User: Which surface of the target does this minibinder cover? The target is a PepSY domain-containing protein from Lautropia.

Target sequence: MNRNALHALVAAALLAGAGTSLAADIRDIAASKHVKVSIEQAIDTALKVHPGSIALDADLDGHKDDTMDYDVRVVTTSNHVFKVRIDPITGEVIRDKAQGPRITSAPSLQISLKQAIITAQQQHPGSKALNADFDGARGTPRYVIETLLPTGELRELTIDAQSGQVMEDHPDRADY

Starting binder: VIRVRVNDSILRIEDDSDDSIRFKLRKAIRRVRPPRIFRIGGRVFKDVDNDDLDELVDAVREA

Modelled complex:
Amino acid sequence: MNRNALHALVAAALLAGAGTSLAADIRDIAASKHVKVSIEQAIDTALKVHPGSIALDADLDGHKDDTMDYDVRVVTTSNHVFKVRIDPITGEVIRDKAQGPRITSAPSLQISLKQAIITAQQQHPGSKALNADFDGARGTPRYVIETLLPTGELRELTIDAQSGQVMEDHPDRADY
Amino acid sequence: VIRVRVNDSILRIEDDSDDSIRFKLRKAIRRVRPPRIFRIGGRVFKDVDNDDLDELVDAVREA
């Protein structure tokens, strides 16, 4: 009993344990393979649309017709938040929408969202970040980055938004 | 603790800041293929995507 039996057990466990949420993750991963614009480029585009703004988060979101877009939220110096929607194939701005109400104050962070993305991708060379979120409620402001490896593995990294240190790095788990 | 039903699953939200609530809701949207049905308190949101996030956060706050 050797490698083939072990391979089958691991594969069966992954498929059997997946349910709806694992199937959704696999499809999101597959869809992202056709993306031609990087999330960093989408962030740069959003920042150019709103000069002097800072990026809060960026997400690659799938729709029911299997199309995808980037949504990048930026906050201006007047504390207005805009959601900039960008075509992941062409890099064109599809929509720029003011979100209300205004936030009370823009976060004062030492590490930008884009810097956090670069750190995550350097931690896993050849990976492409799909999502980058800001989480300010855990006592320490942090970015949560999901990055897709060339192997098809999705990693979740948590990066301290003040120090730039990688706090967590683990396989992206199905959220139950 | 606020219970958010996402299709056939339950998301439990204990956080009380908008940023943390938004983070958890966005993650739930990524993990469920469209069409997504969110049930929060007595409110039902059909065909959910990221455009609905602000309203979903409000619904969690109100629940």
């Amino acid at each position: 009993m050797n490698r083939n039996a072990l391979h089958a057990l691991v594969a069966a466990a992954l498929l059997a344990g997946a349910g709806t949420s694992l199937a959704a993750d696999i499809r999101d991963i597959a869809a992202s393979k056709h993306v031609k614009v990087s999330i960093e480029q989408a962030i740069d585009t959003a920042l150019k649309v709103h000069p002097g703004s800072i990026a809060l988060d960026a997400d690659l979101d799938g729709h029911k017709d299997d199309t995808m877009d980037y949504d990048v939220r930026v906050v201006t110096t007047s504390n207005h938040v805009f959601k900039v929607r960008i075509d992941p194939i062409t890099g064109e701005v599809i929509r720029d929408k003011a979100q209300g109400p205004r936030i009370t104050s823009a976060p004062s962070l030492q590490i930008s969202l884009k810097q956090a993305i670069i750190t995550a991708q350097q931690q896993h060379p050849g990976s492409k970040a799909l999502n980058a979120d800001f989480d300010g409620a855990r006592g320490t402001p942090r970015y949560v980055i999901e990055t897709l490896l060339p192997t098809g593995e999705l990693r979740e990294l948590t990066i301290d938004a003040q120090s730039g240190q990688v706090m967590e790095d683990h396989p992206d788990r199905a959220d139950y | 603790v606020i219970r958010v039903r996402v299709n056939d699953s339950i998301l439990r939200i204990e956080d009380d800041s908008d940023d943390s609530i938004r983070f958890k809701l966005r993650k739930a949207i990524r993990r469920v293929r469209p069409p997504r049905i969110f049930r929060i308190g007595g409110r039902v949101f059909k065909d959910v995507d990221n455009d609905d996030l602000d309203e979903l956060v409000d619904a969690v706050r109100e629940a």

Advisor: It covers a largely acidic stretch of strands and neighboring loops. Its first helix lies across target D59, D133, V144 and E146, and its second sits near target D61 and R85. All structures and outcomes here are computed, and none is confirmed by experiment.

User: The first trial is D to R at binder position 54, in the second helix, where the aspartate hydrogen-bonds to target Q99. Is it at least as good as the start?

Advisor: Yes, the prediction is about level, so the start remains the current lead. The arginine only grazes target Q99, G100 and P101, suggesting that the hydrogen bond matters little.

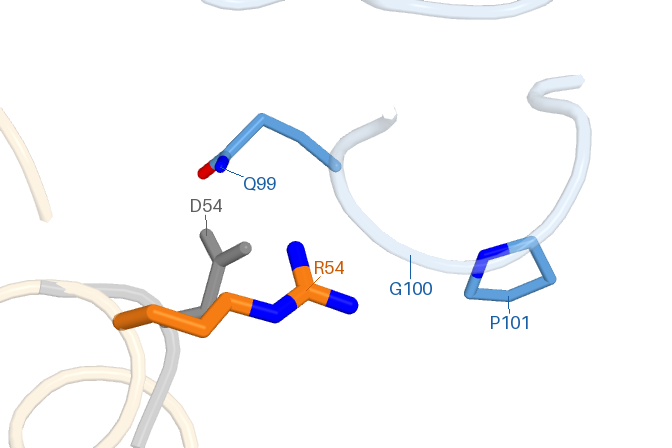
D to R at position 54, with the old side chain gray, the new one orange, and target Q99, G100 and P101 blue. These views use one predicted model apiece and draw its polar contacts as dashes; the discussion ignores those that don't recur across predictions.

User: Would D to E at position 18, a first-helix residue with no steady contact, be preferred?

Advisor: Yes, it is predicted to bind better and becomes the current lead. The glutamate forms a salt bridge with target R102, packs against I103 and hydrogen-bonds to its backbone. The extra length probably brings that loop within reach.

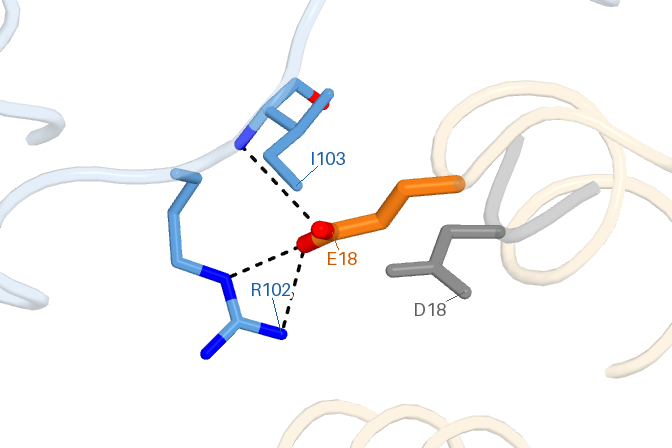
D to E at position 18, with target R102 and I103.

User: Loop residue D47 makes a backbone hydrogen bond with target K64. Does D to E at position 47 leave affinity intact?

Advisor: Yes, predicted affinity holds, and the current lead stays. The glutamate hardly reaches K64, so that contact seems dispensable.

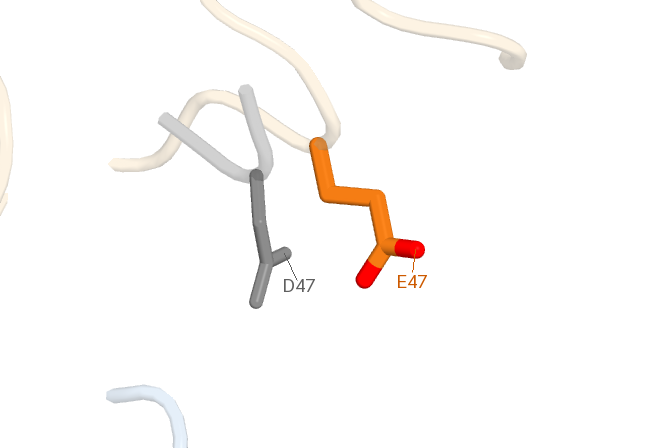
D to E at position 47, with no target residue near enough to draw.

User: Binder D19 hydrogen-bonds to target T104 and S105 and rests on F134, while binder N50 lies against target D61. Could D to E at position 19 with N to E at position 50 tighten the hold?

Advisor: No, the predicted hold is far looser, with no reliable placement of the binder. The longer residue 19 may fit poorly, or D61 may repel the new acid at 50.

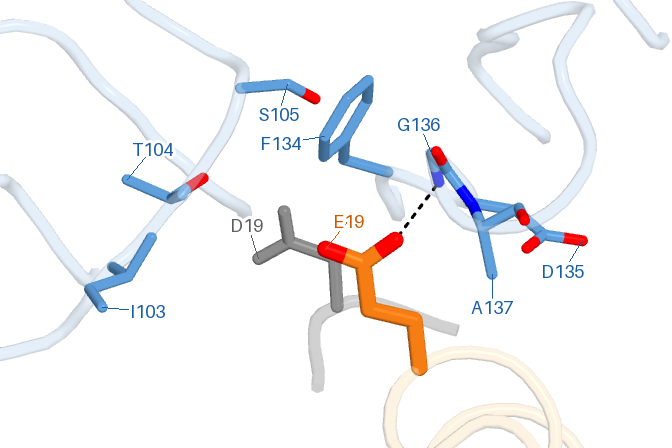
D to E at position 19, with nearby target residues including T104, S105 and F134.

User: Binder D15 brushes target R138, and binder R26 forms salt bridges with target D57, D59 and D133. Does D to H at position 15 with R to Q at position 26 weaken binding?

Advisor: Yes, it is predicted to be weaker. The histidine still only brushes R138, and the glutamine just hydrogen-bonds to D59. Losing positive charge in this acidic cluster is the likely cost, though the substitutions are not separated.

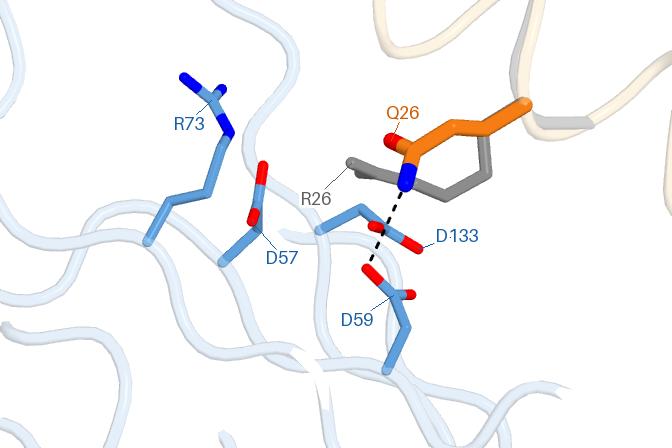
R to Q at position 26, with target D57, D59, R73 and D133.

User: Next come D to N at position 19, beside target T104 and S105, and R to K at position 33, a loop residue against target S21. Does this match the current lead?

Advisor: No, it falls short in the prediction. The asparagine keeps target F134 but loses the hydrogen bonds, and the lysine shifts to target A23. Position 19 may need aspartate's charge and length, though neither replacement was tried alone.

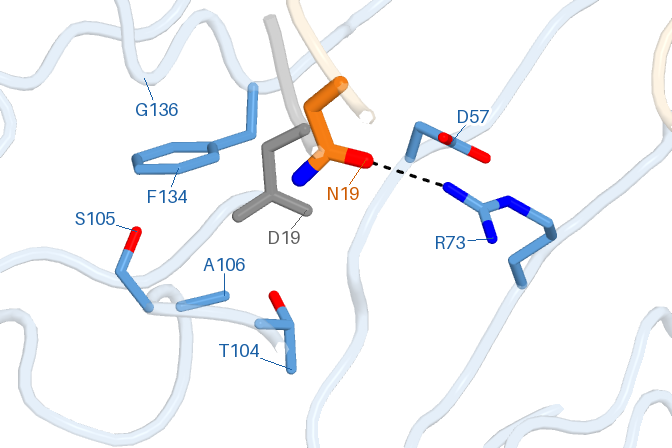
D to N at position 19, with target residues including T104, S105 and F134.

User: Binder R31 pairs with target E156 and D172, and binder V32 has no steady partner. Would R to H at position 31 with V to T at position 32 be preferred?

Advisor: Yes, modelled binding improves, making this the current lead. The histidine hydrogen-bonds to target D172 and packs against R173 and A174, while the threonine hydrogen-bonds to target Y176. Together they may fit the target's tail more snugly.

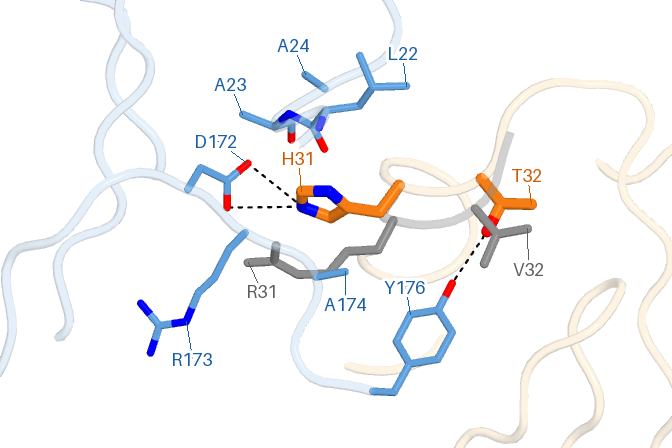
R to H at position 31 and V to T at position 32, with target residues including D172, R173, A174 and Y176.

User: Binder K24 has no steady contact, R26 sits in the acidic cluster, and D47 touches target K64. Does affinity survive K to R at position 24, R to K at position 26 and D to N at position 47?

Advisor: Predicted affinity actually rises, and all three enter the current lead. The arginine gains a salt bridge with target D175, the lysine keeps the cluster's bridges, and the asparagine lets go of K64. The added bridge is a plausible cause, but is not isolated.

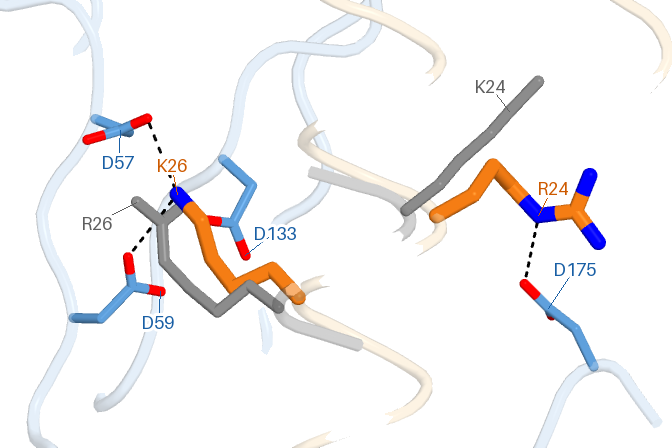
R to K at position 26 and K to R at position 24, with target D57, D59, D133 and D175.

User: Binder N50 hydrogen-bonds to target D61, and binder R61 has no steady contact. Could N to K at position 50 with R to I at position 61 give a tighter hold?

Advisor: No, the computed hold is looser. The lysine bridges to target D28 and D61, and the isoleucine finds no partner. Binder D51 loses its bridge to target K83, but the contacts do not clearly explain the drop.

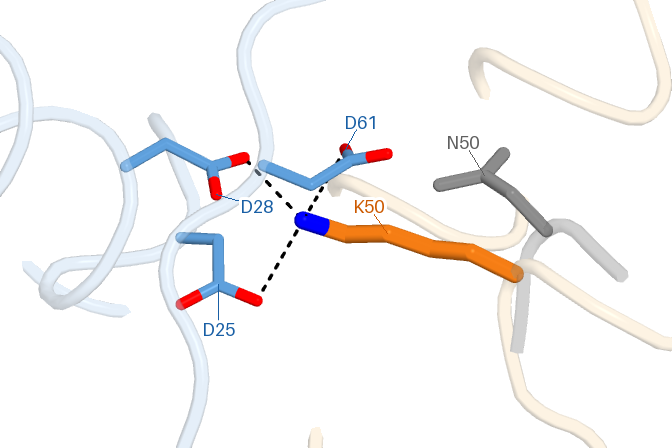
N to K at position 50, with target D25, D28 and D61.

User: Binder K26 engages the acidic cluster, and binder R33 grazes target A18. Is binding weaker with K to R at position 26 and R to P at position 33?

Advisor: No, predicted binding is about the same, and the current lead stands. The arginine bridges to target D59 and D133, and the proline makes no lasting contact. Either positive residue appears to serve at 26.

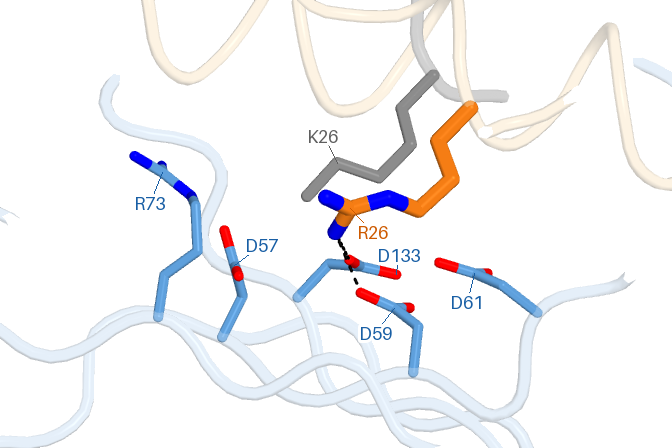
K to R at position 26, with target D57, D59, D61, R73 and D133.

User: Binder D15 touches target A137 and hydrogen-bonds to the R138 backbone, while binder S20 hydrogen-bonds to target D135. Does D to W at position 15 with S to Y at position 20 clear the bar?

Advisor: No, it is predicted to fall short. Both rings pack against this loop, but both hydrogen bonds disappear, and binder D19 loses contacts too. Bulk seems a poor replacement for small polar groups here.

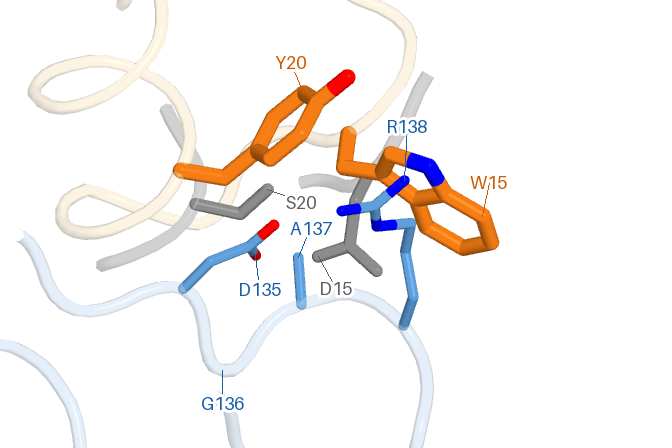
D to W at position 15 and S to Y at position 20, with target D135, G136, A137 and R138.

User: Binder R22 lies near the like charges of target R73 and R102. Binder R30 bridges to target D59, D133 and E146, and binder D51 to target K83 and R85. Would R to E at position 22, R to K at position 30 and D to E at position 51 be preferred?

Advisor: No, the current lead is predicted to bind far better. E22 pairs with both arginines but approaches acidic target D57. K30 keeps only its packing on target N131, and E51 scarcely touches the target. The lost bridges probably outweigh the new ones.

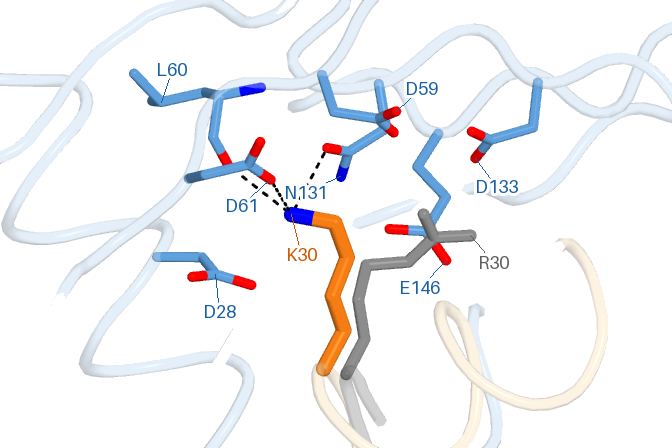
R to K at position 30, with target residues including D59, N131, D133 and E146.

User: Binder K27 bridges to target E156 and D175, A28 rests on target Y176, and R30 binds its acids. Is affinity intact after K to F at position 27, A to S at position 28 and R to P at position 30?

Advisor: No, predicted affinity drops sharply, and no dependable pose emerges. Two positive charges vanish and proline may disrupt the helix, so the blame cannot be assigned.

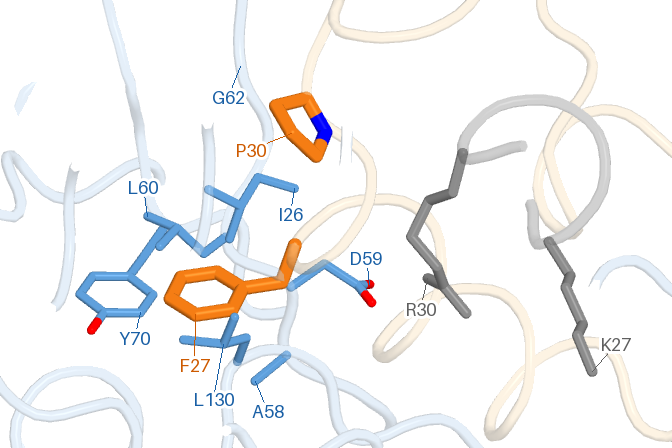
K to F at position 27 and R to P at position 30, overlaid on the earlier pose, with target residues including D59 and L130.

User: Loop residue S17 hydrogen-bonds to the backbone of target G136, and binder R33 grazes target A18. Could S to D at position 17 with R to A at position 33 tighten the hold?

Advisor: Yes, the predicted hold is tighter, and this becomes the current lead. The aspartate hydrogen-bonds to target T104, and the alanine packs against target G19. Binder D19 takes over the R102 bridge from E18. Either substitution could be helping the binder settle.

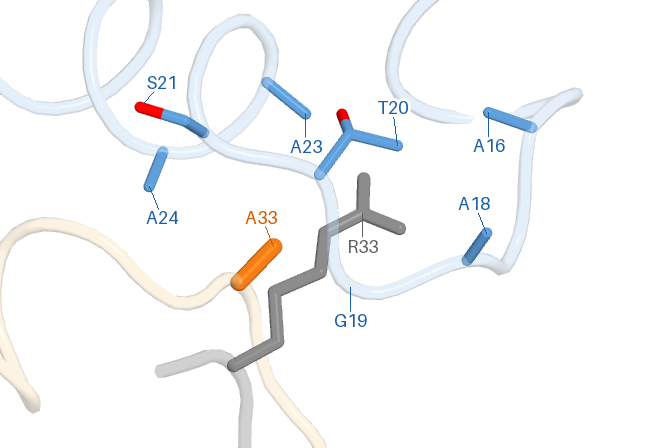
R to A at position 33, with target residues including A18, G19 and S21.

User: Binder K27 holds target E156 and D175, while loop residue D49 packs against target H63 and K64 and hydrogen-bonds to the latter's backbone. Does K to S at position 27 with D to Y at position 49 weaken binding?

Advisor: Yes, the prediction is weaker. The serine loses its hold on the target, and the tyrosine keeps the packing without the hydrogen bond. Binder R24 also loses its bridge to D175, so weaker anchoring of the tail is a likely contributor.

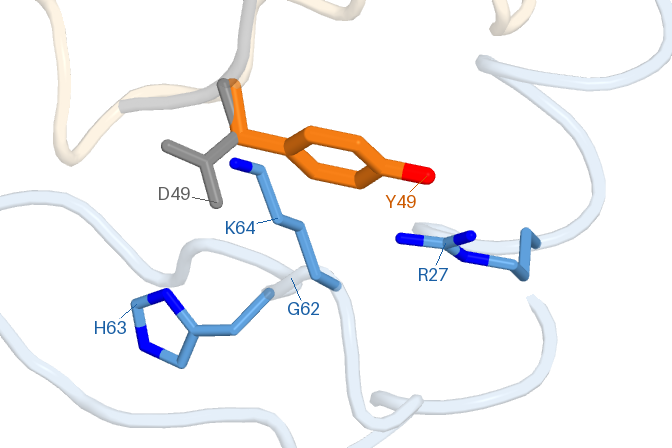
D to Y at position 49, with target R27, G62, H63 and K64.

User: Binder S20 hydrogen-bonds to target D135, and binder R24 pairs with target D175. Is S to N at position 20 with R to H at position 24 at least as good as the current lead?

Advisor: No, it is predicted to be far worse, without a trustworthy pose. Asparagine may crowd the loop, as tyrosine may have, and the shorter, mostly neutral histidine is unlikely to keep the bridge.

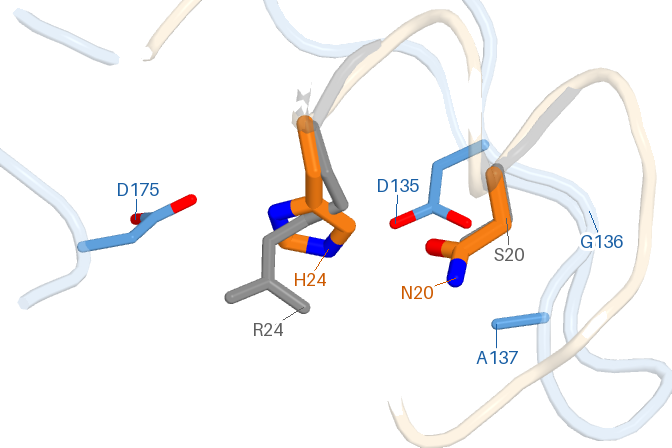
S to N at position 20 and R to H at position 24, overlaid on the earlier pose, with target D135, G136, A137 and D175.

User: Which design is best overall?

Advisor: The current lead, which has a confidently modelled interface and is predicted to bind far better than the start. It carries D17, E18, R24, K26, H31, T32, A33 and N47.

Best design: VIRVRVNDSILRIEDDDEDSIRFRLKKAIRHTAPPRIFRIGGRVFKNVDNDDLDELVDAVREA

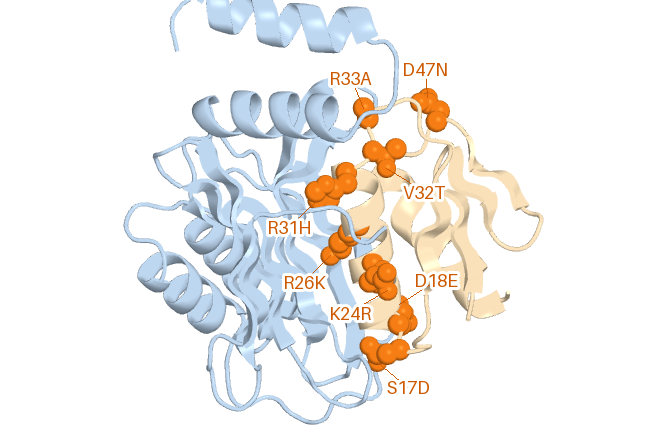
The whole complex, with the target pale blue, the binder pale orange, and side chains that differ from the start as orange spheres.

User: What does this target want from a binder?

Advisor: The predictions favor a positive helix face: lysine or arginine at 26 and arginine at 30 for the acids around target D59 and D133, with R24 and K27 for target D175 and E156. Binder F23 supplies packing on target V144, and H31 and T32 meet the tail. Near target R102 and T104, they favor acidic residues at 17 to 19, with a small serine at 20 for target D135.

Positions 33, 47 and 54 look tolerant. The predictions argue against removing the helix's anchoring charges, replacing D19, enlarging S20, or charging position 50, although each of these lessons comes from combined substitutions.